Client: Which surface does this nanobody cover on its target, bacterial 5-hydroxyisourate hydrolase?

Target: MTHLTTHVLDSVCGEPAAGIAVTLAAAATPLAHGATDSDGRLALGPDRLEPGEYSLTFRTGDYFAARGTASFHPSVTVTFTVDDSGRHLHVPLLLSPFAYSTYRGS

Starting binder: EVQLVESGGGVVQPGGSLRLSCAASGFTGLVLLMYWYRQAAGIERELIAYILINGYKEYVDSVKGRFTISRDNSENTMYLQMNSLRAEDTGLYYCARLTVTYDDDGYDEKVYKHWGQGTLVTVSS

The two are predicted to dock like this:
Amino acid sequence: MTHLTTHVLDSVCGEPAAGIAVTLAAAATPLAHGATDSDGRLALGPDRLEPGEYSLTFRTGDYFAARGTASFHPSVTVTFTVDDSGRHLHVPLLLSPFAYSTYRGS
Amino acid sequence: EVQLVESGGGVVQPGGSLRLSCAASGFTGLVLLMYWYRQAAGIERELIAYILINGYKEYVDSVKGRFTISRDNSENTMYLQMNSLRAEDTGLYYCARLTVTYDDDGYDEKVYKHWGQGTLVTVSS
Repeated sequence: MTHLTTHVLDSVCGEPAAGIAVTLAAAATPLAHGATDSDGRLALGPDRLEPGEYSLTFRTGDYFAARGTASFHPSVTVTFTVDDSGRHLHVPLLLSPFAYSTYRGS
Repeated sequence: EVQLVESGGGVVQPGGSLRLSCAASGFTGLVLLMYWYRQAAGIERELIAYILINGYKEYVDSVKGRFTISRDNSENTMYLQMNSLRAEDTGLYYCARLTVTYDDDGYDEKVYKHWGQGTLVTVSS
């Protein structure tokens, strides 16, 4: 079972943002790469991440460009910490053409 | 139970103002987005404004500069201040709310969109 998951939603209607390229990295070293599925979801990387700091980089500019929508950010990078609990980690992105936000659930 | 209730609609002259409210109750989970939509007779419901949890706001061009979306600190009530109203603003105004919940182990995120019942705005002489 993959340690890290993400979910990208397009803000306009709360619809999934499919086909967004995502890279997981530790410091500057890429660990895994994938793209969001038709439901805007992606499980990325190994079943267990060692404790430390990581980043997810979302190629959001390419998503908007493919749709003919002007946008500000070529990509979005979210940094986060993995602790030693081994608990699953969900790092979502709520995406607009000129803004974004990330949030943490329960 | 989950409820969204709009209020503040009514009849107003062109150039006038109205303030709509959307009161939420019974919600659980994390609120991601709050929306205002409108529906004129014979037309599909259209998005007019939204506000993200971080406070970022966006409007369709036809209302920019005239309408302002906002929310109270508790996030239980959202507002739409409508100024310089025009006949084409006539319609039924709905609020909507996008929320997420997680299962017990935090693995599965579920997304919900809820709608209010609507409040009527009529702009006429």

Consultant: It covers several strands and adjoining loops, including the target's Ser11, His90, Leu94 and Tyr103. Numbering is sequential along each chain, not an antibody scheme. None of these binders has been made or assayed; structures and outcomes alike are computed.

Client: Could L32G, D108N and V111T give the binder a tighter hold?

Consultant: No, a far looser hold is predicted. In the starting binder, Leu32 rests against target Tyr103, Val111 meets target Leu9, and Asp108 grazes target Arg41. The edited design has no reliable placement. Lost hydrophobic contact may be responsible, but no single edit can be blamed.

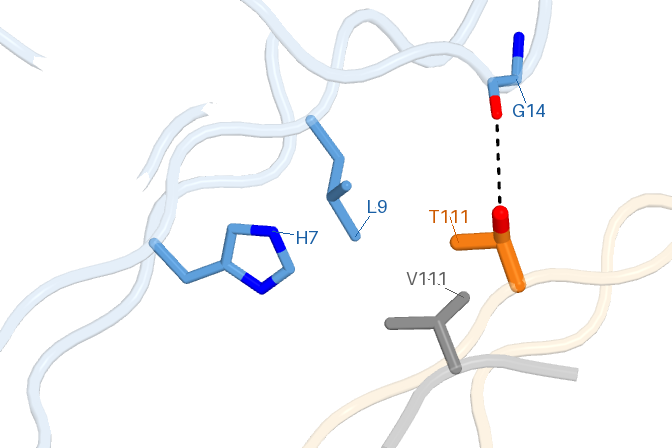
V111T near target His7, Leu9 and Gly14, with the old side chain gray, the new orange and target residues blue. Dashes in these pictures mark polar contacts in a single prediction; the text counts only contacts that most of the models share.

Client: Does Y102F leave affinity intact?

Consultant: Predicted affinity actually increases, making this the running best. In CDR3, Tyr102 contacts target His90 and Gly105; phenylalanine keeps both and adds Tyr103 and Arg104. Binder Val100 and Glu109 also settle against target Tyr103. Shedding the hydroxyl may let the ring sit more snugly.

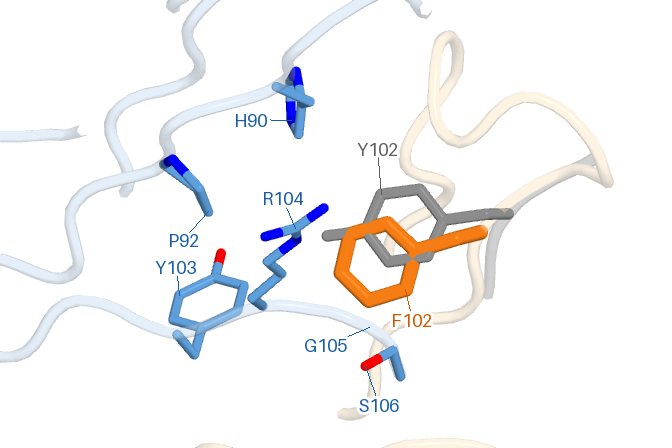
Y102F among target His90, Tyr103, Arg104 and Gly105.

Client: How do Y35L, Y56I and Y107Q alter the interaction?

Consultant: The modelled interaction is diminished. Leu35 cannot make binder Tyr35's hydrogen bonds to the backbone of target Ser11 and Gly14. Ile56 keeps target Ala99, while Gln107 loses target Thr5 but bonds to His88's backbone. Elsewhere, packing against target Leu94 and His90 decreases, and new polar contacts apparently fail to compensate.

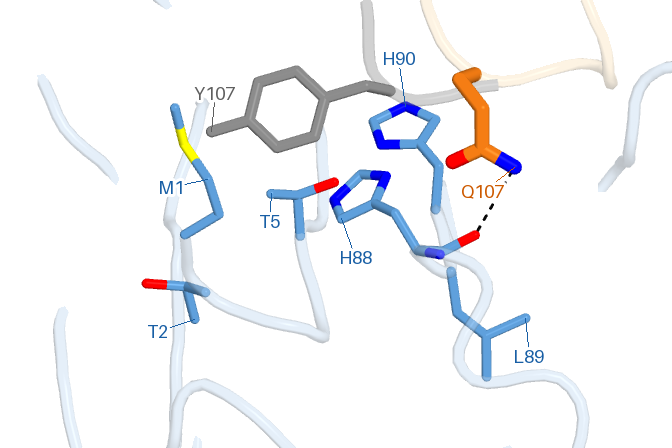
Y107Q beside target Thr5, His88 and His90.

Client: Suppose V100Y, Y107H and K113V are introduced. What happens to binding?

Consultant: It is expected to weaken greatly. In the running best, Val100 touches target Tyr103, Tyr107 lies against target Thr5 and His88, and Lys113 hydrogen-bonds to target Cys13's backbone. Valine's side chain cannot make that bond, but with no dependable complex, the cause stays uncertain.

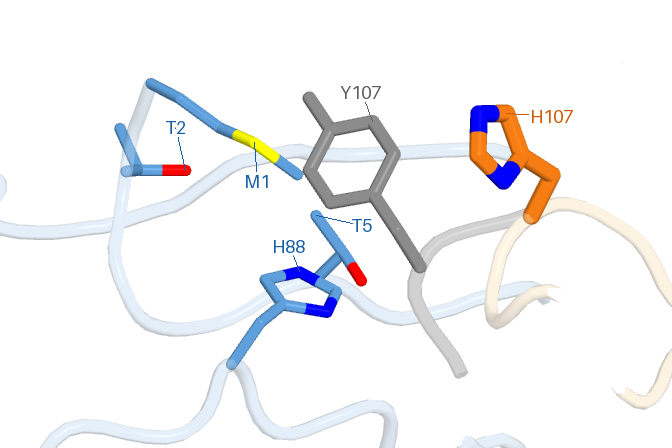
Y107H near target Thr5 and His88.

Client: Are Y35L, V100Y and Y107L together enhancing, neutral or detrimental?

Consultant: Strongly detrimental, by prediction, with no trustworthy binding arrangement. The binder gives up Tyr35's hydrogen-bonding hydroxyl and Tyr107's ring, while tyrosine at 100 might crowd target Tyr103. Any of these could contribute.

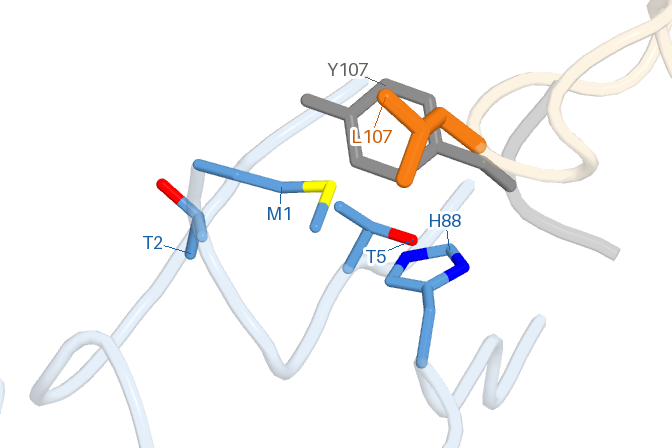
Y107L alongside target Thr5 and His88.

Client: Could L32Y and F102R tighten the hold?

Consultant: No, the computed hold is far looser. Binder Leu32 and Phe102 both touch target Tyr103. Extra bulk there, or a positive charge near target Arg104, may be unwelcome, though the new geometry is too uncertain to tell.

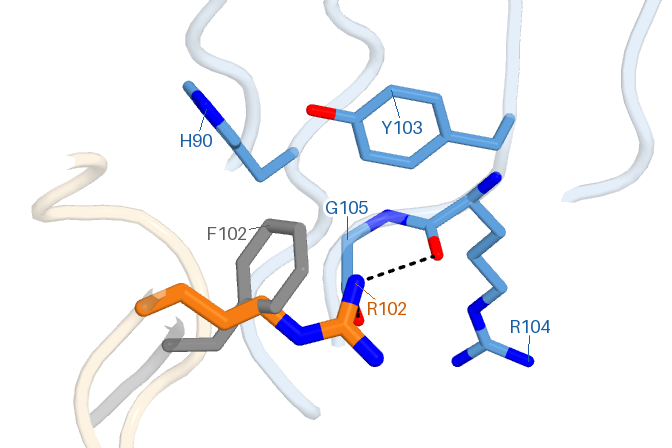
F102R with target His90, Tyr103, Arg104 and Gly105.

Client: Does affinity survive L33W?

Consultant: No, predicted affinity drops sharply. Leu33, in CDR1, nestles against target Ser11 and Leu94. With tryptophan, the binder finds no convincing position, suggesting that the double ring is too large for this space.

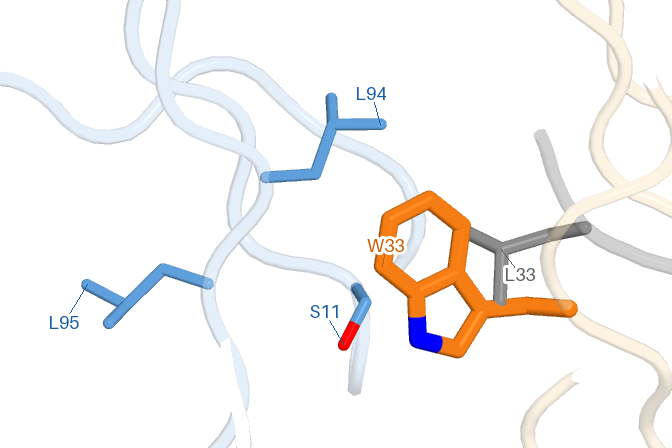
L33W beside target Ser11, Leu94 and Leu95.

Client: What do Y50A and L52I do to the interaction?

Consultant: They enhance it in the prediction, and both join the running best. In CDR2, Ala50 gives up tyrosine's contact with target Ser11, and Ile52 only brushes target Leu94, where leucine was packed. However, binder Glu58 gains hydrogen bonds to target Ser11 and Ser96, perhaps because removing the ring gives it access.

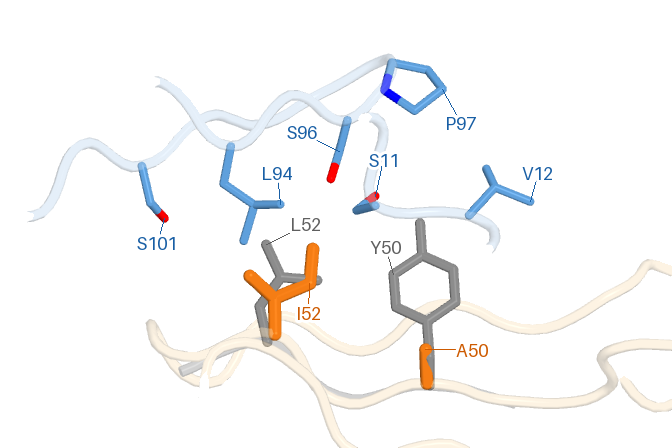
Y50A and L52I near target Ser11, Val12, Leu94 and Ser96.

Client: Suppose L33V comes next. How does binding respond?

Consultant: It is expected to improve, so Val33 is carried forward. Valine keeps target Leu94 but loses Ser11, and binder Tyr35 loses contact with target Cys13. A compact, branched side chain may fit better, but these contacts do not explain the gain.

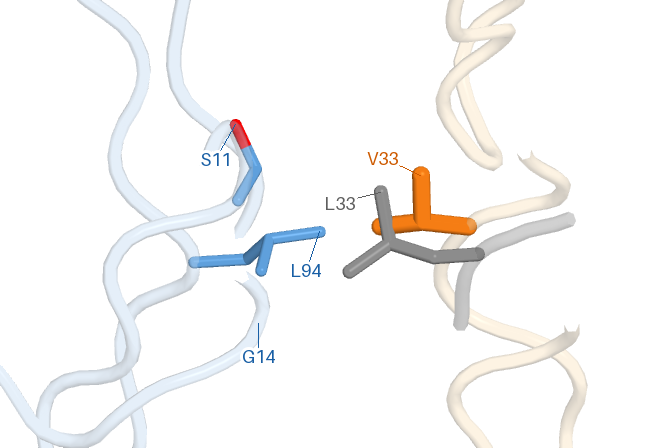
L33V with target Ser11, Gly14 and Leu94.

Client: How would you classify F102N?

Consultant: Detrimental to predicted affinity. Phe102 spans target Tyr103, Arg104 and Gly105, whereas asparagine retains only Gly105. Binder Glu109 also stops packing against target His90. A small amide probably cannot replace the ring's broad surface.

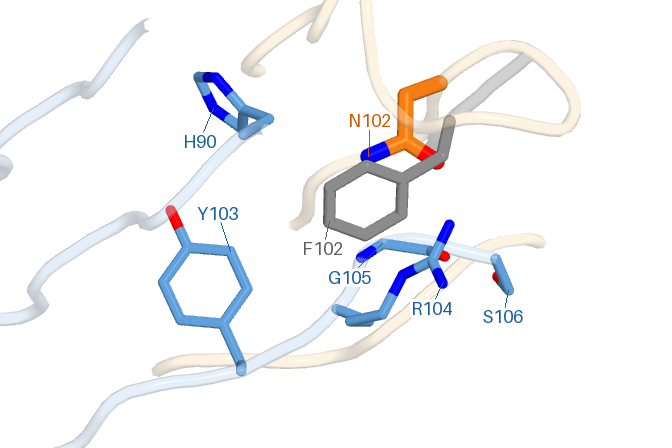
F102N among target His90, Tyr103, Arg104 and Gly105.

Client: Could V100L give a tighter hold?

Consultant: No, a much looser one is predicted. Leucine touches target Tyr103 as valine does, but binder Glu109 loses its packing against that ring. The longer side chain may disturb this shared contact.

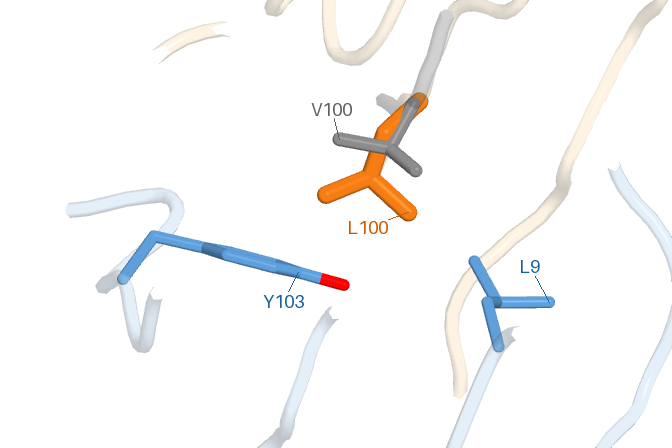
V100L near target Leu9 and Tyr103.

Client: Do V33A, D104E and K110E leave affinity intact?

Consultant: No, computed affinity falls steeply. Ala33 loses target Leu94 and only skims Ser11. Binder Ile52 picks up both, but Glu109 no longer lies against target Tyr103. Binder positions 104 and 110 make no lasting contact before or after, so alanine is the likeliest cause, though it is not isolated.

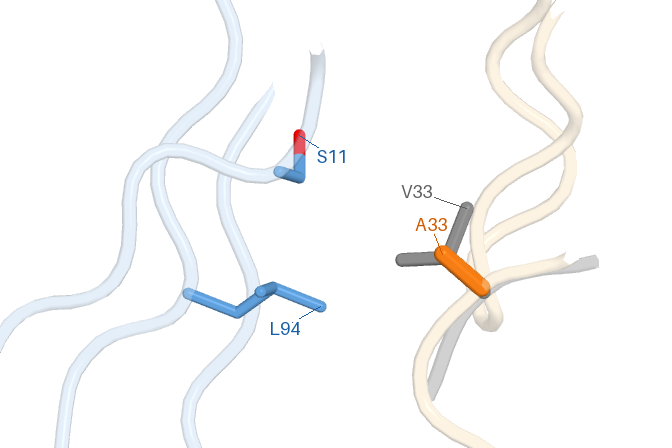
V33A beside target Ser11 and Leu94.

Client: How do V31T, K57I and Y112Q change the interaction?

Consultant: The predicted interaction is diminished. None of these binder positions steadily touches the target with either side chain, so the contacts offer no explanation.

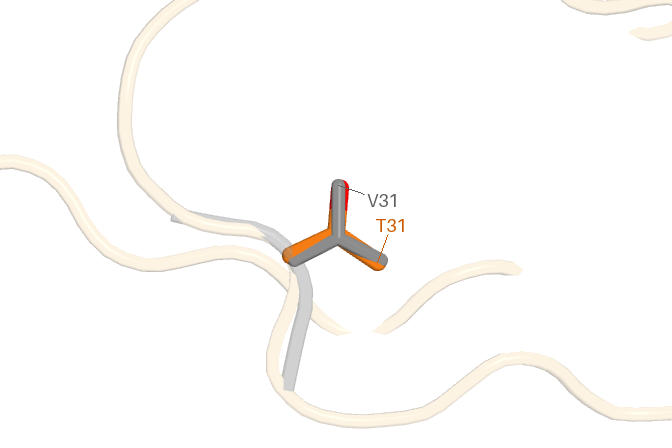
V31T, with no target residue close enough to draw.

Client: If V100W is introduced, what happens?

Consultant: Binding is expected to weaken severely. Val100 fits against target Tyr103, whereas tryptophan leaves no credible docked arrangement. Taken with the leucine design, this suggests little room for anything larger than valine.

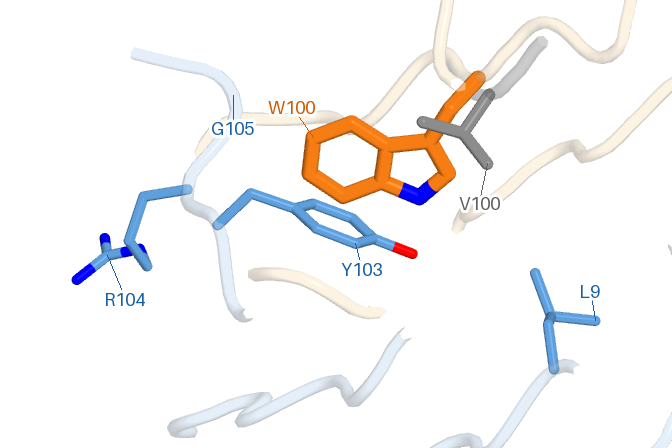
V100W with target Leu9, Tyr103, Arg104 and Gly105.

Client: Is V33T enhancing, neutral or detrimental?

Consultant: Highly detrimental in the prediction. Threonine only grazes target Ser11 and Leu94, and binder Glu109 loses its packing against target Tyr103, although Ile52 gains target Ser11. Threonine is about valine's size, so the likely problem is a hydroxyl facing the target's nonpolar Leu94.

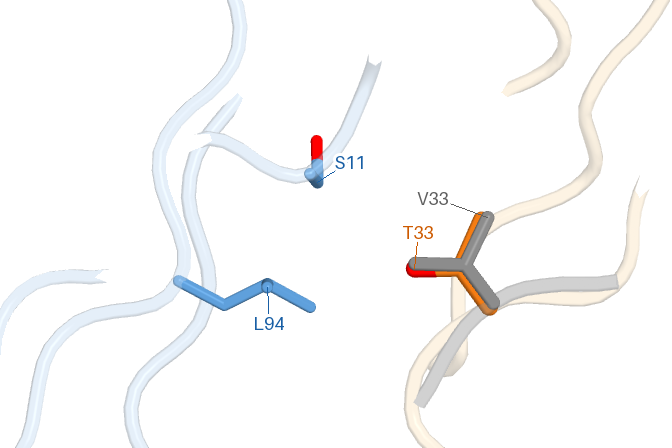
V33T near target Ser11 and Leu94.

Client: Could A50Y, I53H and N54I tighten the hold?

Consultant: Yes, the modelled hold is tighter, and this becomes the running best. Restored Tyr50 meets target Val12 and hydrogen-bonds to Ser96. His53 bonds to target Ser101, which Ile53 only brushed. Ile54 trades asparagine's bonds to target Ser101 and the Tyr100 backbone for packing against Ser101. Binder Ile52 also gains target Leu94. The credit belongs to the combination.

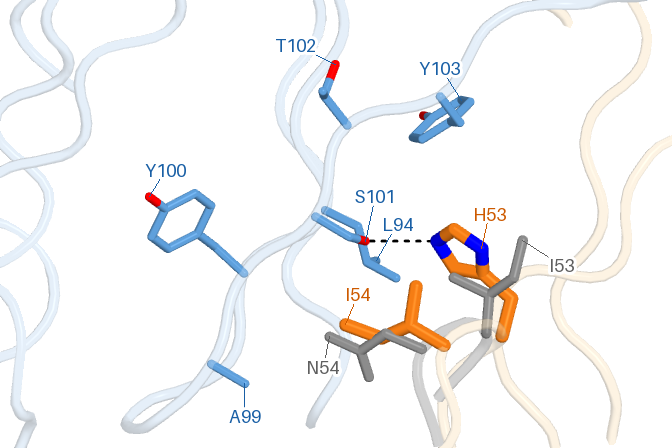
I53H and N54I near target Leu94, Tyr100 and Ser101.

Client: Does Y56L preserve affinity?

Consultant: No, predicted affinity drops. Tyr56 lies across target Phe98 and Ala99, while leucine scarcely reaches Ala99. Binder Tyr50 also loses its bond to target Ser96, so the ring at 56 may both cover the surface and steady its neighbour.

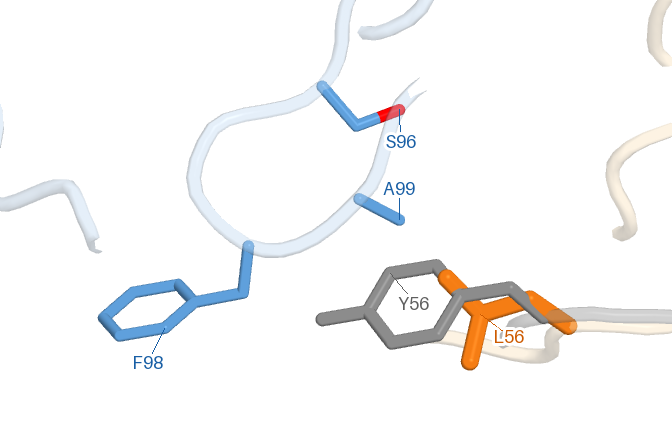
Y56L beside target Ser96, Phe98 and Ala99.

Client: How does D105Y alter the interaction?

Consultant: It leaves the computed interaction about the same, and the running best stands. Asp105 merely skims target Arg87, and tyrosine is similarly loose against target Arg87 and Arg104. This position seems peripheral.

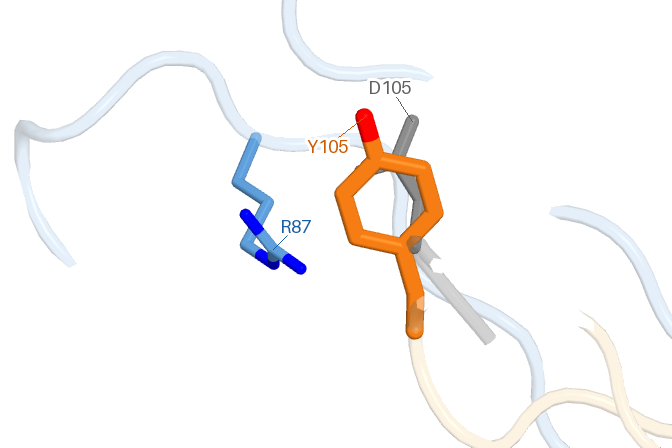
D105Y near target Arg87.

Client: Which design is best overall?

Consultant: The one carrying L33V, L52I, I53H, N54I and Y102F. It is predicted to bind far better than the start, with a confidently modelled interface.

Its sequence: EVQLVESGGGVVQPGGSLRLSCAASGFTGLVLVMYWYRQAAGIERELIAYIIHIGYKEYVDSVKGRFTISRDNSENTMYLQMNSLRAEDTGLYYCARLTVTFDDDGYDEKVYKHWGQGTLVTVSS

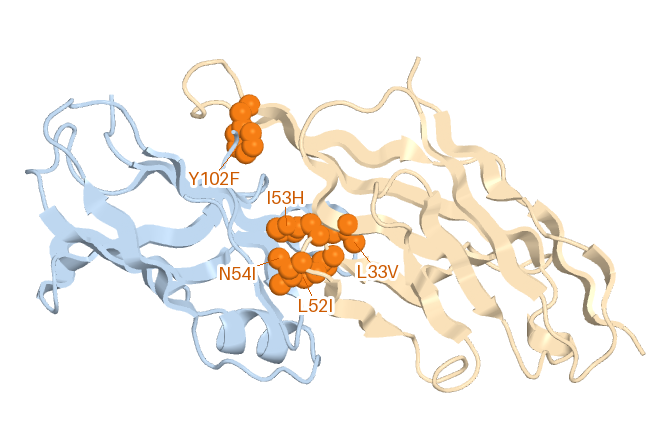
The whole final complex, with the target pale blue, the binder pale orange and side chains that differ from the start as orange spheres.

Client: What does this target want from a binder?

Consultant: The predictions favor compact hydrophobic side chains at two binder positions: Val33 against target Leu94, and Val100 against target Tyr103. They favor rings over broader patches, with Phe102 along target His90 and Tyr103 through Gly105, and Tyr56 over target Phe98 and Ala99.

The favored design also has hydrogen bonds from binder Tyr35 and Lys113 to the target's backbone, Tyr50 and His53 to target serines, and Glu109 to target His7, His90 and Tyr103, though no design isolates their value.

The predictions argue against tryptophan or threonine at binder position 33, enlarging Val100, and removing the rings at 56 or 102. Also watch binder Glu109's packing against target Tyr103, whose loss accompanies several large predicted drops.